Mutating a nanobody against an Hsp90 ATPase activator homologue domain

The starting design is a nanobody (VHH) that sits with its CDRs and part of its framework against a surface loop of the target, an Activator of Hsp90 ATPase homologue 1/2-like C-terminal domain-containing protein from Hyphomicrobiales. All structures and binding changes here come from computation, with nothing measured.

Target sequence: MTRTLNAPRALVWKAWTEPEHIVRWWGPRNYTTKIIKQDVRVGGEWRYQQETPEGDAYVFIGKFLEVVEPEKLVNTFGVEGMFEDKTLVETHTFEERDGKTFYRSISRFDTIEERDGMVASGMEGGARESMDKLEELLADLQQA

Starting nanobody: EVQLVESGGGLVQAGGSLRLSCVASGIGADVKKMAWYRQPPGNERDWVATIFNDLLFYADSVKGRFTVSRDNAKNTLYLQMNSLEPEDTATYYCWDIRKPIWGQGTLVTVSS

Structure prediction before any mutation:
């Protein structure tokens, strides 16, 4: 996935790493996100709870594998109770161009079953809505 | 509040079979989005298998030997364990993915 974000890279990095920002953009629009852990360092854990409009609560979990502020973040991604012996790895890169940020993400699955499970859970659609919310958040933060 | 009760554990010889049950009870209980975990003696809990609506997923260590099924009318989740190995010795737990609730577990001992 790629997206040009209308914000300096330092602000985009804060939006990705600071809990008070993550709760505002991470997840589909009708979902509520709570940050349980956000330890942004190599080997650090992240853990977010997301409540659906129907009242179900899912816990998303992972670890940071690489943290190169402000240009690169690599983390594992999982759902508590699903695929816990499998590794989904997300690579996020941020490149500043003309005062804006070129964002790229790559997801790598260990197996076809993981990919099919993630598709079946509907998580791909939520990623687009999250990025739309991120753009709104970045605009708000710059209007101070 | 939903409650989970595991049963069906016991002592079995290597190569044998065992079927575990997990009964979900309480208002609104169902077994649609469930996982099995196991905790070997002296170790942390390991994920074993998941049923998510109609989808089934298994840890590599049990794939082809273990089968998850359910009976929605009884709110019961099953784990059929075949070709058991001593490494399968553990306390087995069911888990509702939507709610962080553990039961007491049921002990499975596989003798060599």
């Amino acid at each position: 996935m790629t997206r040009t974000l209308n914000a300096p890279r330092a602000l985009v990095w804060k939006a990705w790493t600071e809990p008070e920002h993550i709760v505002r953009w991470w997840g589909p629009r009708n979902y509520t996100t709570k940050i349980i852990k956000q330890d942004v360092r190599v080997g650090g854990e992240w853990r977010y709870q997301q409540e659906t409009p129907e009242g179900d609560a899912y816990v998303f979990i992972g670890k940071f594998l690489e943290v190169v502020e402000p240009e690169k973040l690599v983390n594992t991604f999982g759902v508590e109770g699903m695929f816990e012996d499998k590794t989904l790895v997300e690579t996020h890169t941020f490149e500043e161009r003309d005062g804006k940020t070129f964002y790229r993400s790559i997801s790598r699955f260990d197996t076809i079953e993981e990919r099919d499970g993630m598709v079946a859970s509907g998580m791909e659609g939520g990623a687009r809505e999250s990025m739309d919310k991120l753009e709104e958040l970045l605009a708000d933060l710059q209007q101070a | 509040e939903v409650q989970l009760v595991e049963s069906g554990g016991g002592l079995v010889q290597a190569g044998g079979s065992l079927r575990l049950s997990c009964v979900a009870s309480g208002i609104g209980a169902d077994v649609k989005k469930m996982a099995w975990y196991r905790q070997p003696p002296g170790n942390e809990r390991d994920w074993v298998a998941t049923i998510f609506n109609d989808l089934l997923f298994y840890a590599d260590s049990v794939k082809g030997r273990f089968t998850v099924s359910r009976d929605n009318a009884k709110n019961t989740l099953y784990l059929q364990m075949n070709s058991l190995e001593p490494e399968d010795t553990a306390t087995y737990y069911c888990w509702d993915i939507r709610k962080p609730i553990w039961g007491q577990g049921t002990l499975v001992t596989v003798s060599s």

Numbering is sequential along each chain, not by an antibody scheme. The target loop runs from Val79 to Lys86, and the nanobody's Ala35, Tyr37, Thr50, Trp95 and Ile97 gather around its Gly81, with Tyr37 and Thr50 hydrogen bonding to the glycine's backbone. Further along, the nanobody's Phe52 and Phe57 cover target Met82 and Phe83 respectively, Trp47 lies along target Phe83 to Asp85, and Asp60 forms a salt bridge with target Lys86. On a neighbouring target strand, Tyr58 meets the nanobody's Lys33, Ile97 and Arg98.

The first candidate is Trp95Phe in CDR3, and it comes out far ahead of the start in the prediction. Both rings pack against target Glu80 and Gly81, so the contacts alone do not explain the gain. Possibly the smaller ring lets the loop settle closer, since glycine has no side chain to move aside. This becomes the working design.

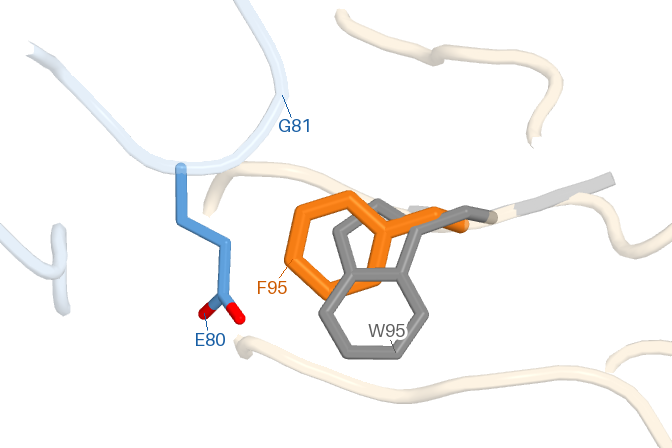
Trp95Phe beside target Glu80 and Gly81, with the old side chain gray, the new one orange and target residues blue. Only one of the repeated predictions is pictured each time, with dashes for its possible hydrogen bonds; the text counts only contacts that most of the models share.

Leu56Trp in CDR2 leaves the prediction about level with the working design. Neither side chain holds a steady contact with the target, so the extra aromatic surface apparently has nothing to cover. Leucine stays.

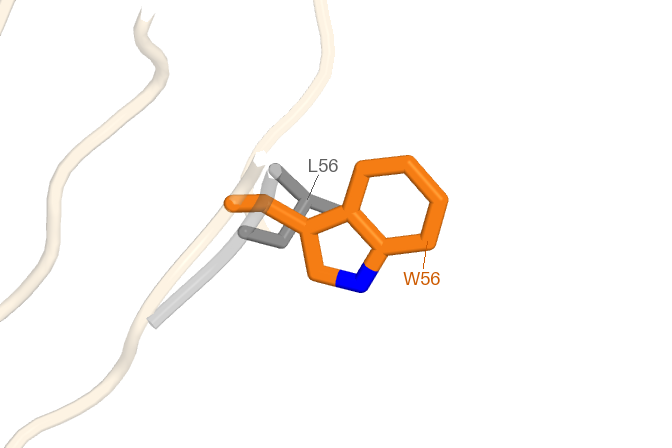
Leu56Trp, with no target residue near enough to be drawn.

With Phe95Ala, the modelled interface is about as good as before. Alanine loses the ring's contacts with target Glu80 and Gly81, and the nanobody's Ala35, Tyr37 and Ile97 also stop packing on Gly81, while its Leu55 picks up target Ser121. That so much can go at no evident cost suggests the earlier gain came more from removing tryptophan's bulk than from anything special about phenylalanine. The working design keeps Phe95.

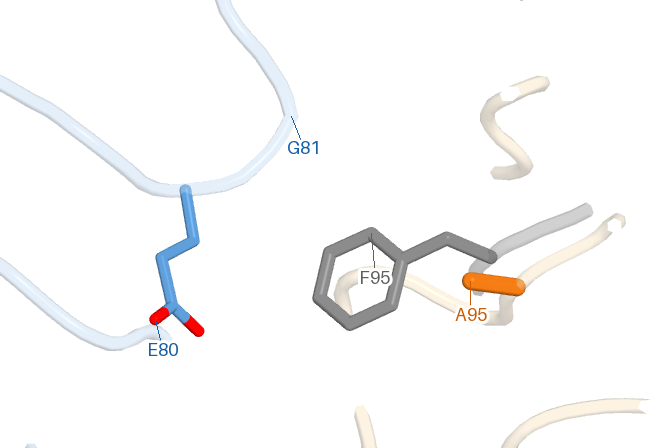
Phe95Ala next to target Glu80 and Gly81.

Ile97Ala with Arg98Ile, both in CDR3, falls far behind in the prediction, and no reliable binding position emerges. Ile97 had packed against target Tyr58 and Gly81, while Arg98 lay on target Asp56 and Tyr58 and made a backbone-to-backbone hydrogen bond with Ala57. Shortening the isoleucine could leave a hollow, and losing the arginine takes a positive charge from beside an aspartate. Either might be responsible, and both are dropped.

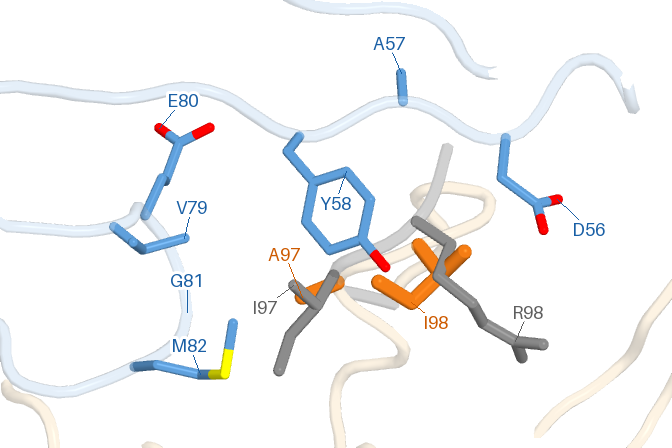
Ile97Ala and Arg98Ile, with target Asp56 to Tyr58 and Val79 to Met82.

The CDR2 pair Thr50Ile and Ala59Thr also makes the modelled interface deteriorate sharply, leaving the nanobody without a dependable placement. Thr50 had hydrogen bonded to the backbone of target Gly81, and Ala59 only grazed target Asp85. Isoleucine cannot make that bond, and both replacements add bulk close to the nanobody's backbone, but the cause cannot be separated out. Neither is kept.

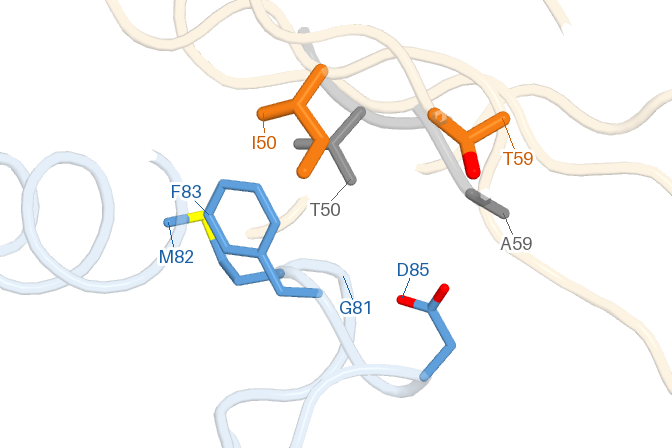
Thr50Ile and Ala59Thr near target Gly81, Met82, Phe83 and Asp85.

Leu56Lys makes no real difference to the prediction. Where leucine had no lasting contact, lysine just brushes Glu113 on a target helix. The charges are complementary, but such a marginal encounter is probably worth little, and Leu56 remains.

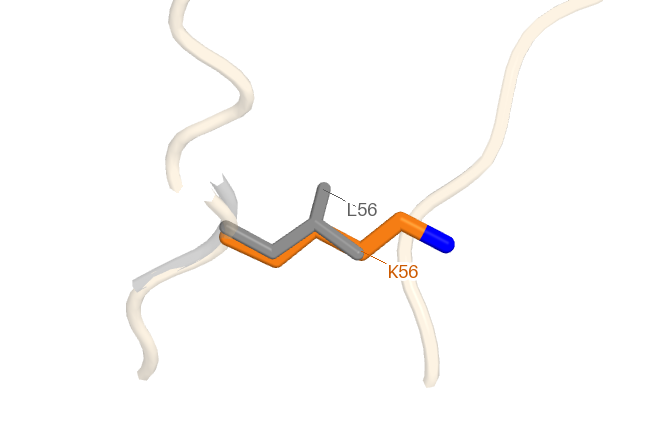
Leu56Lys, with no target residue within drawing range.

Phe52Gln in CDR2 comes out a long way behind in the prediction. In the working design the ring packs against target Met82 and Ser121, whereas glutamine keeps only the serine. Methionine's nonpolar side chain is a good partner for an aromatic face and a poor one for an amide, so uncovering it is the likely cost. The mutation is discarded.

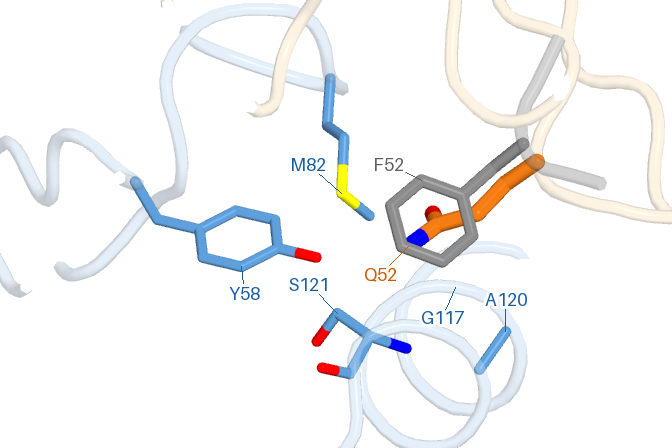
Phe52Gln among target Tyr58, Met82, Gly117, Ala120 and Ser121.

When Phe52Gln is combined with Ile97Leu, the modelled interface again deteriorates badly. Gln52 hardly reaches target Met82, and Leu97 retains target Gly81 but loses Tyr58. The nanobody's Ala35 and Phe95 also come off Gly81, and its Pro100 leaves target Val59. Since Phe52Gln already does great damage alone, this shows only that leucine does not rescue it. The working design is unchanged.

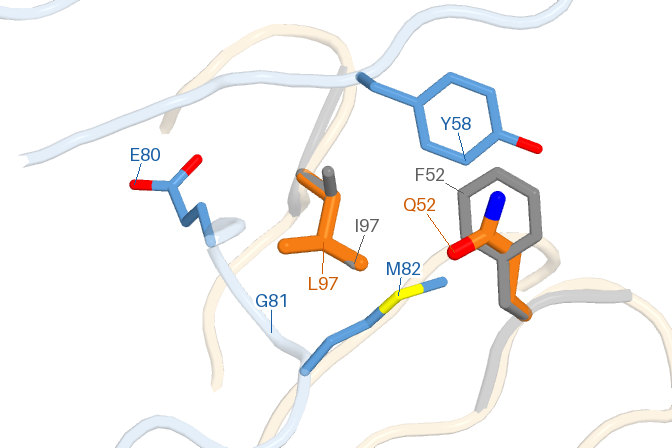
Ile97Leu and Phe52Gln with target Tyr58, Glu80, Gly81 and Met82, the old binder overlaid on the new pose.

For Leu56Val, the prediction holds steady. Valine makes only glancing contact with target Glu113, where leucine had nothing steady. Aromatic, charged and small branched replacements have now behaved alike, as expected of a position outside the main contact area. Valine is not adopted.

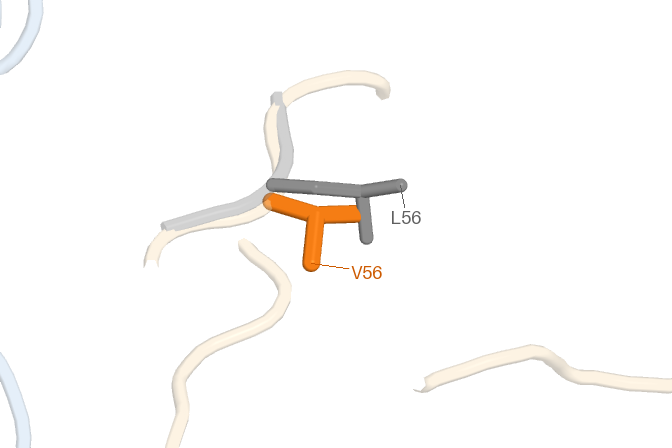
Leu56Val, with no target residue close enough to appear.

Next door in CDR2, Leu55Asn comes out neither ahead nor behind in the prediction. Both side chains merely skim target Ala120, which probably explains why polarity matters so little here. The nanobody's Phe52 gains a contact with target Tyr58, without evident benefit, and Leu55 stays.

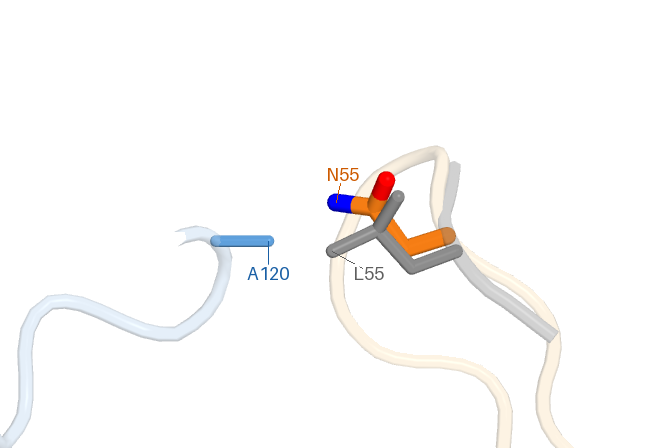
Leu55Asn beside target Ala120.

Ala35Gln in CDR1 together with Lys99Phe in CDR3 lands far behind in the prediction, with no trustworthy bound arrangement. Ala35 had packed directly on target Gly81, whereas Lys99 scarcely met target Ala57. A long polar side chain in alanine's small space is the more obvious suspect, though the phenylalanine may contribute. Both are set aside.

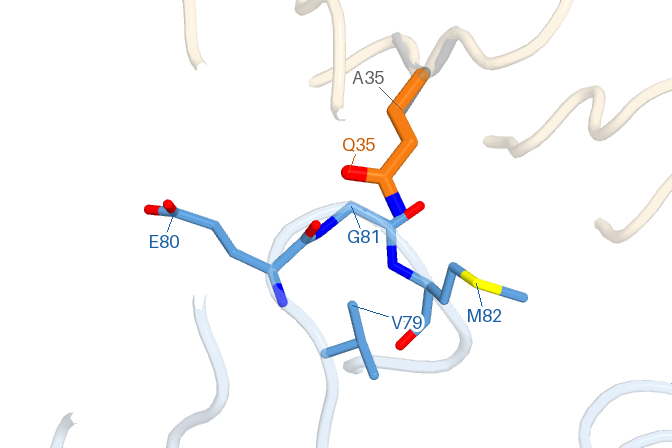
Ala35Gln near target Val79 to Met82, with the variant overlaid on the earlier design's pose.

With Phe52Trp and Arg98Lys, the modelled interface improves. Trp52 keeps target Met82 and Ser121 and extends to Tyr58 and Met123, while Lys98 reproduces arginine's packing on target Asp56 and Tyr58 and its backbone bond to Ala57. A broader ring covering methionines and a tyrosine is a plausible source of the gain, and fits the loss with glutamine, but neither mutation is tested alone. Both enter the working design.

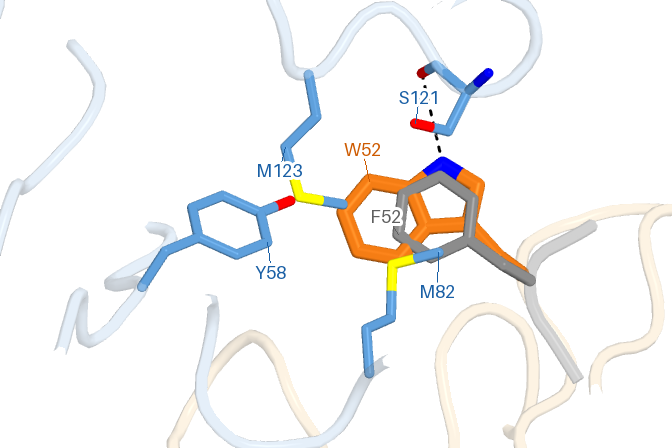
Phe52Trp with target Tyr58, Met82, Ser121 and Met123.

Ile97Tyr puts the nanobody far behind this new working design in the prediction, and no convincing complex forms. Isoleucine had fitted against target Tyr58 and Gly81, and a long, rigid phenol probably cannot occupy the same space. Every candidate altering this position has fared badly, though only this one isolates it. Ile97 is retained.

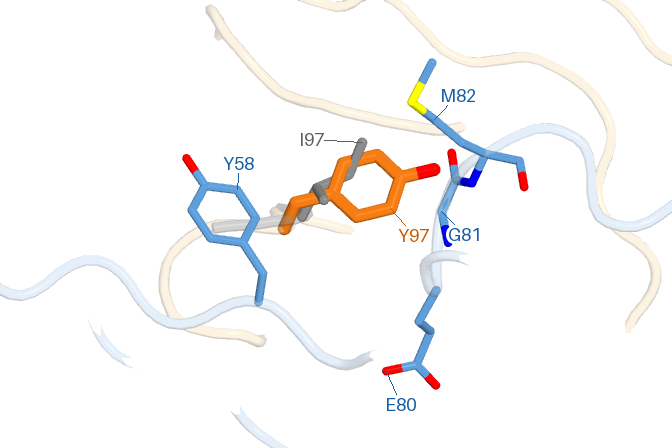
Ile97Tyr near target Tyr58, Glu80, Gly81 and Met82, with the variant overlaid on the earlier design's pose.

Under Ala35Tyr, the modelled interface deteriorates severely. Tyrosine still packs on target Gly81, as alanine did, but the nanobody shifts. Its Tyr37 loses both its packing and its hydrogen bond at Gly81, and its Lys33 trades a hydrogen bond with target Tyr58 for a salt bridge with Asp56. Trp52 gains target Asp56 and Ala120, yet the new contacts do not compensate. The ring seems to wedge the loop out of its seat, consistent with crowding by glutamine earlier, so Ala35 stays.

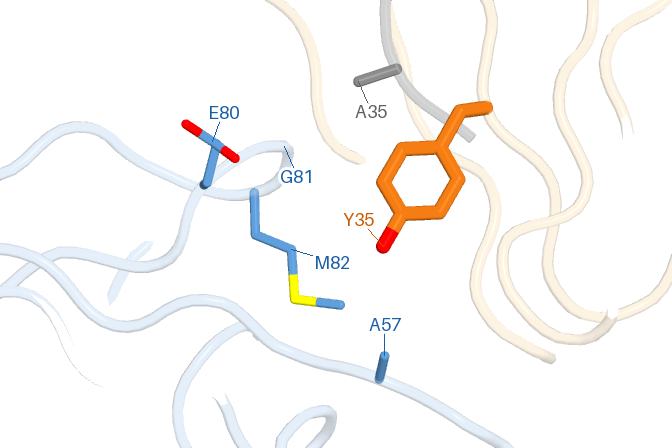
Ala35Tyr with target Ala57, Glu80, Gly81 and Met82.

Thr50Met plus Phe57Tyr, both in CDR2, comes out ahead in the prediction. Met50 gives up threonine's hydrogen bond to target Gly81 and packs on Met82 and Phe83 instead. Tyr57 keeps target Phe83 and Gly117 while exchanging Met82 for Glu113, and the nanobody's Ile97 now reaches Met82 too. Flexible methionine may suit this nonpolar patch, and tyrosine's hydroxyl the polar edge, though the credit cannot be divided. Thr50's hydrogen bond appears dispensable, so the earlier setback with Thr50Ile and Ala59Thr may have been a matter of shape. Both mutations join the working design.

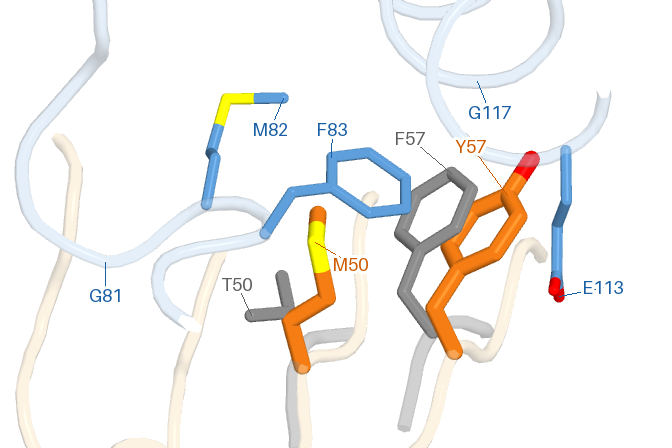
Thr50Met and Phe57Tyr among target Gly81, Met82, Phe83, Glu113 and Gly117.

Pro100Tyr in CDR3 drops far behind in the prediction, with no well-defined placement on the target. Proline had packed against target Val59. Its ring also restrains the backbone, so tyrosine could either loosen CDR3 or crowd the target strand. Pro100 is kept.

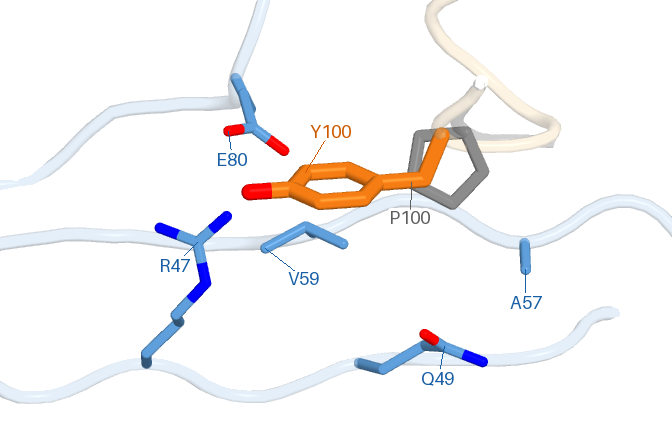
Pro100Tyr near target Arg47, Gln49, Ala57, Val59 and Glu80, with the variant overlaid on the earlier design's pose.

The best design overall carries Thr50Met, Phe52Trp, Phe57Tyr, Trp95Phe and Arg98Lys. It comes out far ahead of the start in the prediction, and its interface is modelled with confidence.

Final nanobody: EVQLVESGGGLVQAGGSLRLSCVASGIGADVKKMAWYRQPPGNERDWVAMIWNDLLYYADSVKGRFTVSRDNAKNTLYLQMNSLEPEDTATYYCFDIKKPIWGQGTLVTVSS

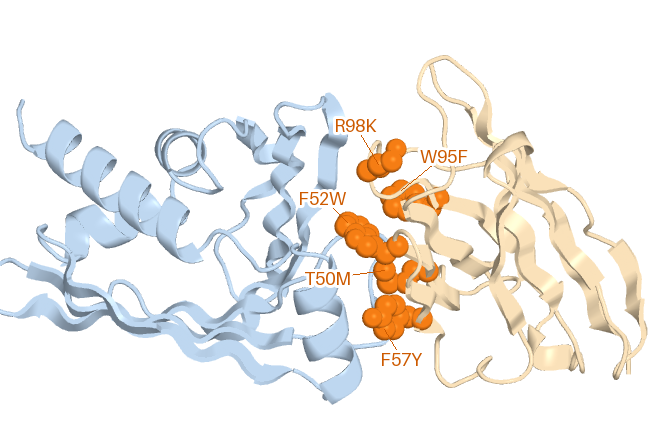
The whole final complex, with the target pale blue, the nanobody pale orange and side chains that differ from the start as orange spheres.

Against this target, the predictions favor a close, uncrowded fit around its Gly81. On the nanobody, that means a small residue at 35, isoleucine at 97, and something smaller than tryptophan at 95, where phenylalanine and alanine both serve. Framework Tyr37 and Trp47 hydrogen bond to the glycine's backbone in the final model, although neither was varied.

Around target Met82 and Phe83, the predictions favor broad, largely nonpolar cover: a large aromatic at nanobody position 52, reaching target Tyr58 and Met123, with methionine at 50 and tyrosine at 57 as a pair. Along the target strands, the favored design has a long basic residue at 98 beside target Asp56, Lys33 bonded to target Tyr58, and Pro100 on target Val59. Its Asp60 and Lys63 form salt bridges with target Lys86 and Glu113 respectively, though their worth is untested.

Nanobody positions 55 and 56 tolerate the changes tried but show no predicted gain. What the predictions disfavor most is tyrosine's bulk at 35, 97 or 100, and a polar amide in place of the ring at 52.